Scientist: What surface does this minibinder cover on its target, a DUF1194 domain-containing protein from Roseovarius?

The target sequence is: MPRLRSLFASAGAGVLLCFAATSVDACRQALVLGLDVSLSVNRFDFALQRNGLADALTDEAVMQALLAGPEQPVTLAVFEWSGQFNQTLLVDWTVIDSPATLQEIALVLREAPQGLRSGRTGLGAAMVYARDLLRQRPDCAVWTVDISGDGVNNNGVDPSRVRALMQAEDIGVNALVIEQPLVTPEPGTPSLSTYFAANVIVGPQAFAEVIHDFESYGAAIRRKLLRELEPVVGQAPRKTPRRLAQLP

The starting binder, 91 residues long, is: MKSLEEKMDIEEFKEAVSNAPEEALEKLVELYKEFIKNLPKLLEENTDKESRLEIFNDFSDEVDDILKEYGVERSEEYREVMYKIKEVILS

This is the structural model for those sequences.
């Protein structure tokens, strides 16, 4: 039988009171994927990202993990980012309830037009954008960000400041780090993966995957998705809705 | 229909950066006024969206330099105003 939801009427003119449904979590995980599309990502690498993610989302093992536990499904959003004011939502929050849903998302990823891009790397701003998306889903037990990047932040808010906010809100942030082979690091300069570990990655099970070219992107994002969708051994899921959790 | 000054209201920008100390606010306001003054010529000379995005990005970099110099945190209102300014420039 379908669940009954509690609804509260708005009181009076000019005042709208929205009330949450009285239920257990309807969503086990909100997963938001951020794709770095700054101008350092050429047209071939852009296609490798879009198609690699589309292939990963339609991979048999990934689909099985996404569709497991249909009473508490996963919801997915995908955005692209470059400069601090350049984010494009490719896939708005979509509940993963069938293989057909994943095929539709994959089609969007392969076919959506390329938006405007910046040569700037607004990594902190991308983290803010992902956090704002997740705050739309207080009904989900787990909040996870998967962000890709090939450079340090050079535009807008520092990632470390956003990381601290996300840690306080129990948001997990994983990264796909693309270490460019043509960059000659100065002595004493930390690797890009060290930068991400210190400034981006947050949460008890958070991790990074490191690749050295975009040809490896599809295989890497597939591995990351499988790991991100695993139940956490020895750690209970969130038992109560998040405190900010009142729906329209 | 609306002038650039109407679409890029200086009081809205001042409120968005009102957490800045007075010296920073004065620099930010002066920067914004000079940008609005020069913007019609920049837009006339740059008609494609990629060039107009770079005009916006150069402006936002100058704002960021002041914010960094004075340790000013970026609010949600600041982000919303800067997105509006970008849309005006790209329109």
């Amino acid at each position: 039988m379908p669940r009954l939801r509690s609804l509260f009427a708005s009181a009076g003119a000019g005042v709208l009171l929205c009330f949450a449904a009285t239920s257990v979590d309807a969503c086990r995980q909100a997963l938001v994927l951020g794709l770095d599309v700054s101008l350092s990502v050429n047209r071939f690498d852009f296609a490798l990202q879009r198609n690699g993610l589309a292939d990963a989302l339609t991979d048999e093992a990934v689909m099985q993990a996404l569709l497991a536990g249909p009473e508490q499904p996963v919801t997915l959003a995908v955005f692209e980012w470059s400069g601090q004011f350049n984010q494009t939502l490719l896939v708005d929050w979509t509940v993963i309830d069938s293989p057909a849903t994943l095929q539709e998302i994959a089609l969007v990823l392969r076919e959506a037009p390329q938006g405007l891009r910046s040569g700037r790397t607004g990594l902190g701003a991308a983290m803010v954008y992902a956090r704002d998306l997740l705050r739309q889903r207080p009904d989900c037990a787990v909040w996870t960000v998967d962000i890709s990047g090939d450079g340090v932040n050079n535009n807008g808010v520092d990632p470390s400041r956003v990381r601290a906010l996300m840690q306080a809100e129990d948001i997990g942030v994983n990264a796909l780090v693309i270490e460019q082979p043509l960059v000659t690091p100065e002595p004493g300069t930390p690797s890009l993966s060290t930068y991400f570990a210190a400034n981006v990655i947050v949460g008890p099970q958070a991790f990074a995957e490191v690749i050295h070219d975009f040809e490896s992107y599809g295989a890497a994002i597939r591995r990351k998705l499988l790991r991100e969708l695993e139940p956490v051994v020895g750690q209970a899921p969130r038992k109560t809705p998040r405190r900010l959790a009142q729906l329209p | 229909m609306k002038s650039l000054e109407e679409k890029m209201d200086i009081e809205e920008f001042k409120e968005a950066v009102s957490n800045a100390p007075e010296e920073a606010l004065e620099k930010l306001v002066e920067l914004y006024k000079e940008f609005i003054k020069n913007l019609p010529k920049l837009l006339e000379e740059n008609t494609d969206k990629e060039s107009r995005l770079e005009i916006f990005n150069d402006f936002s970099d100058e704002v960021d330099d002041i914010l960094k110099e004075y340790g000013v945190e970026r609010s949600e209102e600041y982000r919303e105003v800067m997105y509006k300014i970008k849309e005006v420039i790209l329109s």

Colleague: It covers mostly loops, which carry the target's hydrophobic Phe85 and Leu116, polar Gln84, Ser118 and Asn155, and positively charged Arg120 and Arg161. The binder meets them with helices 3 and 4 and the connecting loop. All structures and outcomes here come from computational prediction, with nothing measured at the bench.

Scientist: What does the mutation N57E do in the binder's helix 3?

Colleague: It makes a poorer predicted binder. Asn57 hydrogen-bonds to target Ser118 and rests against target Arg120. The glutamate candidate cannot be placed reliably, so its contacts offer no explanation.

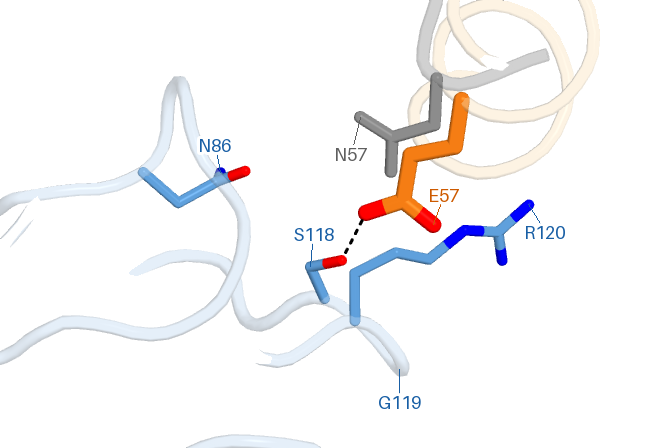
N57E is shown near target Ser118 and Arg120, with the old side chain gray, the new one orange and target residues blue. The close-ups each come from a single predicted structure, whose polar contacts are dashed; the discussion ignores those that don't recur across predictions.

Scientist: And E54L, on the same helix?

Colleague: This candidate is a poorer predicted binder than the parent sequence, which is still the starting design. Its placement is uncertain, but leucine cannot replace Glu54's salt bridge to target Arg120, a plausible cost.

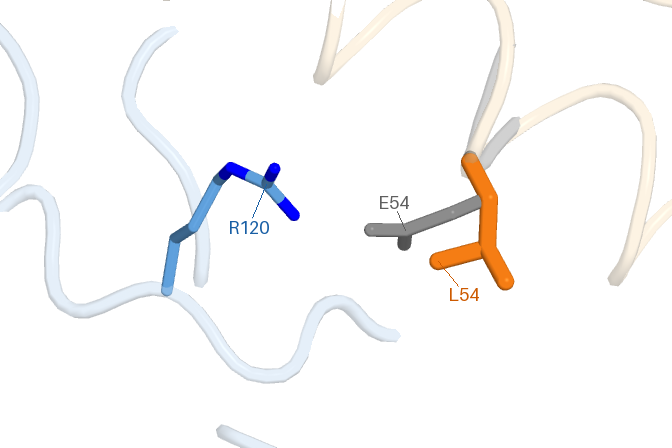
E54L is overlaid on the parent's pose beside target Arg120.

Scientist: How about K86S, in helix 4?

Colleague: That gives a much poorer predicted binder, with no dependable pose. Binder Lys86 hydrogen-bonds to the backbone of target Phe85, and serine is probably too short to reach it.

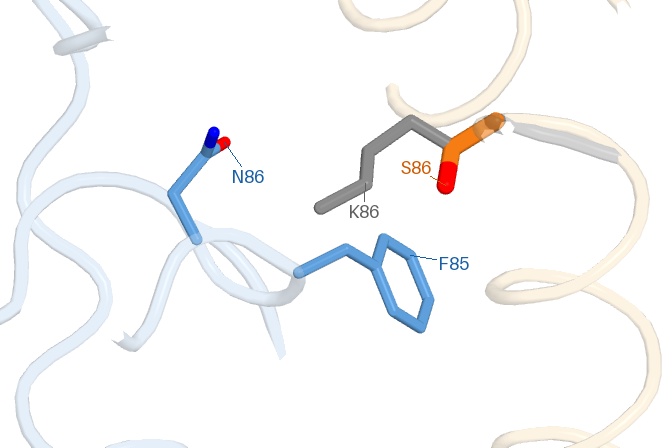
K86S is laid onto the parent's pose near target Phe85 and Asn86.

Scientist: What happens with D61P?

Colleague: It is a far poorer predicted binder. Asp61 forms a salt bridge with target Arg120 and a hydrogen bond with target Asn155. No clear arrangement emerges for the candidate, but proline can supply neither interaction and may also distort helix 3.

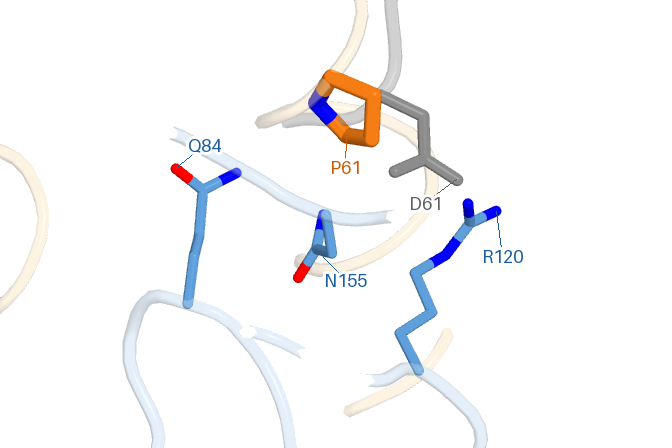
D61P appears with target Gln84, Arg120 and Asn155.

Scientist: And E73K, in the binder's loop?

Colleague: The result is a much poorer predicted binder whose position is unresolved. Glu73 lies against target Arg161 in a salt bridge, so reversing the charge likely turns attraction into repulsion.

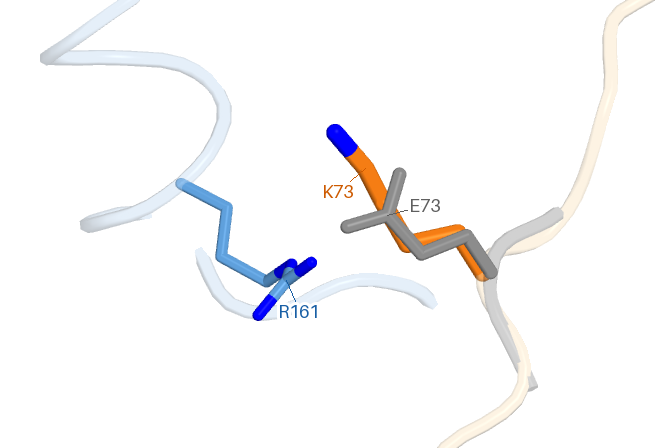
E73K is superimposed on the parent's pose by target Arg161.

Scientist: What about D64E?

Colleague: It is a poorer predicted binder. Asp64, in helix 3, hydrogen-bonds to the target's Gln84 and Gly156 backbone. Glutamate keeps the charge, so its extra length may be the difficulty, though the new contacts are uncertain.

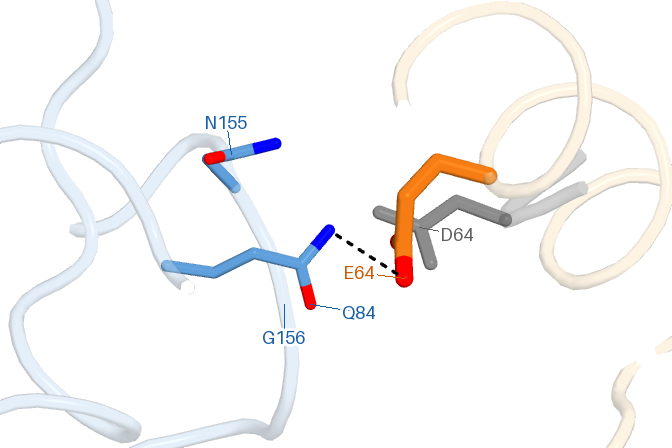
D64E is drawn with target Gln84, Asn155 and Gly156.

Scientist: How does N57W fare?

Colleague: Tryptophan makes a far poorer predicted binder, with no trustworthy pose. Its bulky ring may not fit where asparagine meets target Ser118 and Arg120.

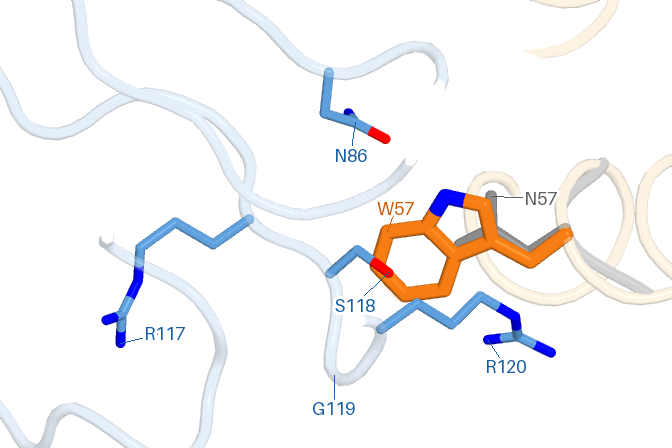
N57W is overlaid on the parent's pose near target Asn86 and Arg117 through Arg120.

Scientist: And K86Y?

Colleague: This is a much poorer predicted binder, again without a settled placement. Since both serine and tyrosine fall short, the backbone of target Phe85 seems to prefer lysine's amino group on its long, flexible arm.

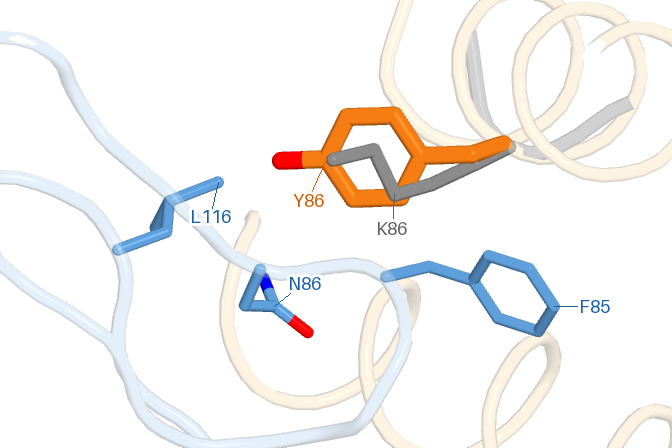
K86Y is laid onto the parent's pose with target Phe85, Asn86 and Leu116.

Scientist: What does R74Q do in the loop?

Colleague: It yields a far better predicted binder and becomes the parent sequence. Arg74 lies against target Gly156 and Val157, whereas Gln74 keeps the Gly156 contact and hydrogen-bonds to target Gln84. That bond may explain the gain, perhaps helped by removing positive charge from a binder facing several arginines. Elsewhere, binder Leu53 moves from target Asn86 to Arg117, binder Asp61 settles against target Arg120, and binder Lys49 and Glu50 leave target Leu116.

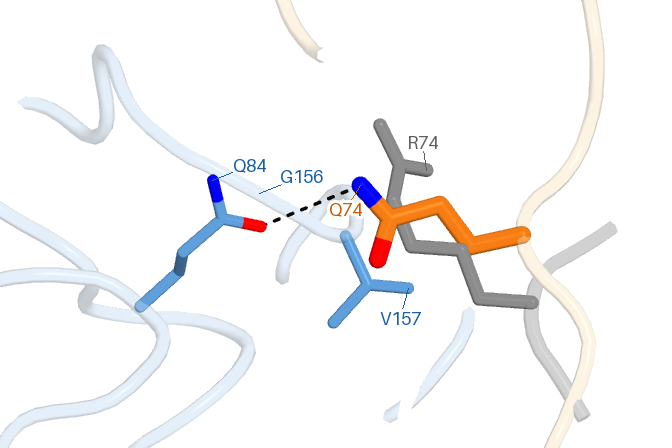
R74Q is shown with target Gln84, Gly156 and Val157.

Scientist: On that parent, what about D64L?

Colleague: The candidate is a much poorer predicted binder. Here Asp64 touches target Gln84 and hydrogen-bonds to the backbone of target Gly156, while leucine only leans on Gly156. Among other shifts, binder Glu73 stops packing against target Arg161. Together with D64E, this suggests the position suits a short polar side chain.

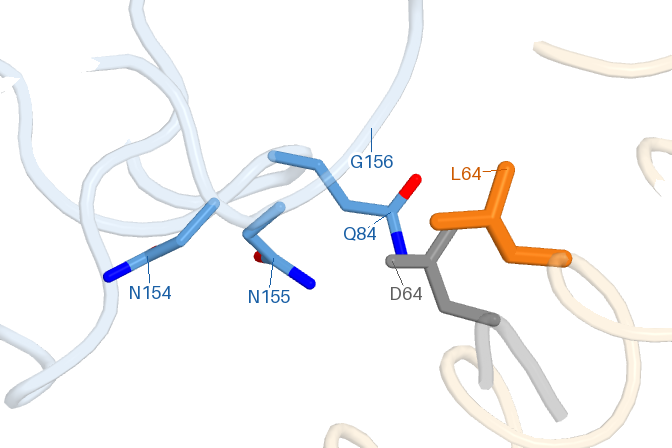
D64L appears beside target Gln84 and Asn154 through Gly156.

Scientist: And F56I, in helix 3?

Colleague: A far poorer predicted binder results. Both side chains contact target Phe85, but with isoleucine, binder Tyr78 loses its own contact with that ring, and several helix 3 contacts rearrange. The broad aromatic side chain may organize the pocket around Phe85 in a way the smaller, branched one cannot.

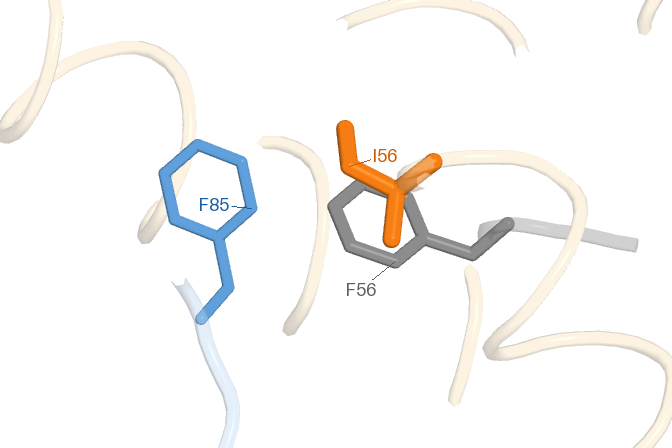
F56I is drawn next to target Phe85.

Scientist: What comes of S60K?

Colleague: It is a much poorer predicted binder and has no reliable pose. The small Ser60 sits against target Phe85, where a long, charged lysine probably crowds the ring.

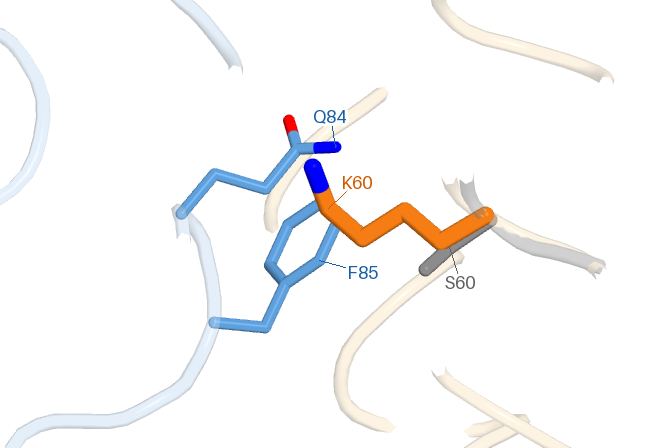
S60K is superimposed on the parent's pose near target Gln84 and Phe85.

Scientist: How about E76V, in helix 4?

Colleague: This candidate is a better predicted binder, so the parent sequence now carries E76V with R74Q. Glu76 only grazes target Leu247 and Pro248, and valine has no consistent target contact here, so direct contacts do not explain the gain. The effect may be indirect: binder Lys49 gains contact with target Leu116, binder Glu54 pairs with target Arg120, and binder Asn57 bonds to target Ser118. Other contacts go, including binder Asp64's bond to target Gly156.

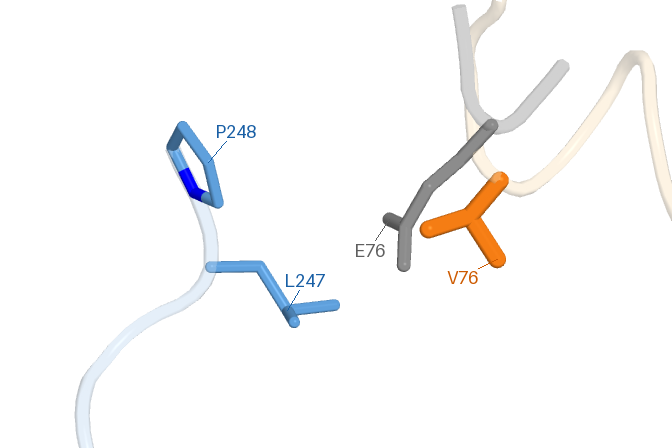
E76V is shown with target Leu247 and Pro248.

Scientist: And E50V, in helix 3?

Colleague: That makes a poorer predicted binder. In this parent Glu50 rests against target Leu116, which valine hardly reaches despite being hydrophobic. Contacts around target Arg120 also shift, from binder Glu54 and Asn57 toward Asp61 and Asp65. Either change could contribute.

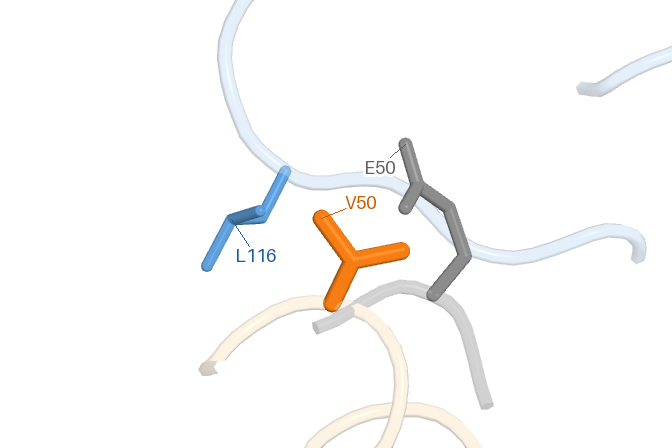
E50V appears beside target Leu116.

Scientist: What does N57E do on this parent?

Colleague: Here it gives a better predicted binder and is kept. Glu57 preserves asparagine's hydrogen bond to target Ser118 and its packing against target Arg120, while adding a salt bridge to that arginine, the likely benefit. The same mutation hurts the starting design, so its value appears to depend on R74Q, E76V or both.

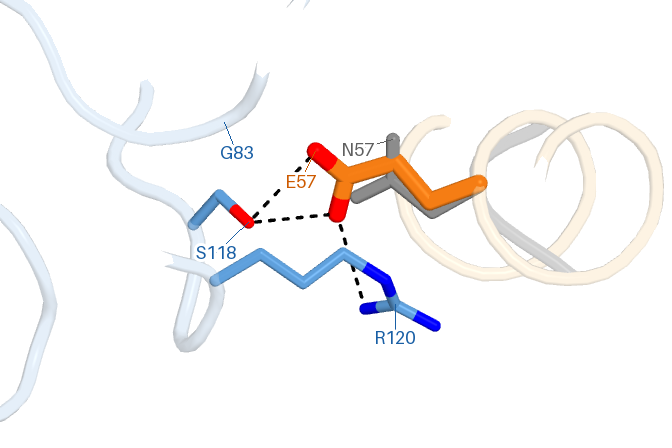
N57E is drawn with target Gly83, Ser118 and Arg120.

Scientist: Which candidate is best overall?

Colleague: The one combining R74Q, E76V and N57E. It is a far better predicted binder than the start, with a confidently modelled interface in which binder Val76 now touches target Leu247.

Its sequence is: MKSLEEKMDIEEFKEAVSNAPEEALEKLVELYKEFIKNLPKLLEENTDKESRLEIFEDFSDEVDDILKEYGVEQSVEYREVMYKIKEVILS

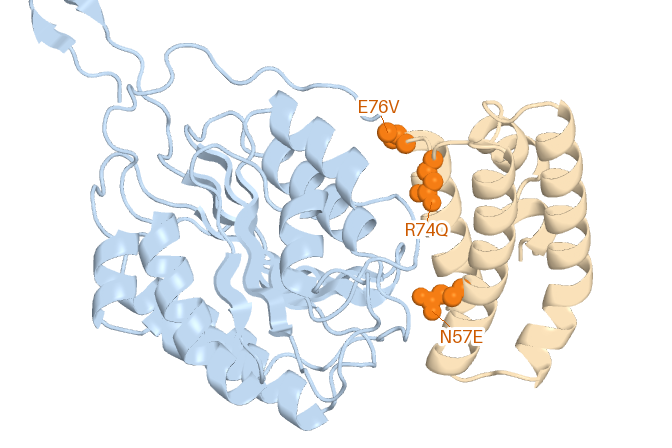
The whole final complex shows the target in pale blue and the binder in pale orange, with the N57E, R74Q and E76V side chains as orange spheres.

Scientist: So what does this target want from a binder?

Colleague: The predictions favor a close-fitting pocket for target Phe85, with aromatic Phe56 and small Ser60 alongside the binder's Tyr78, Arg79, Met82 and Tyr83, and with binder Lys86 reaching the target backbone there. They favor acidic side chains opposite the target's arginines: binder Glu54, Asp58 and Asp61 at Arg120, joined by Glu57 in a suitable background, and binder Glu73 at Arg161. Target Gln84 is best served by binder Asp64 and Gln74, and target Leu116 by glutamate rather than valine at binder position 50. Valine is preferred to glutamate at binder position 76, for unclear reasons.

In the binder, the predictions argue against proline at 61, bulk at 57 or 60, positive charge at 73 or 74, serine or tyrosine at 86, a longer acid at 64, and hydrophobic replacements for the acids at 54 and 64.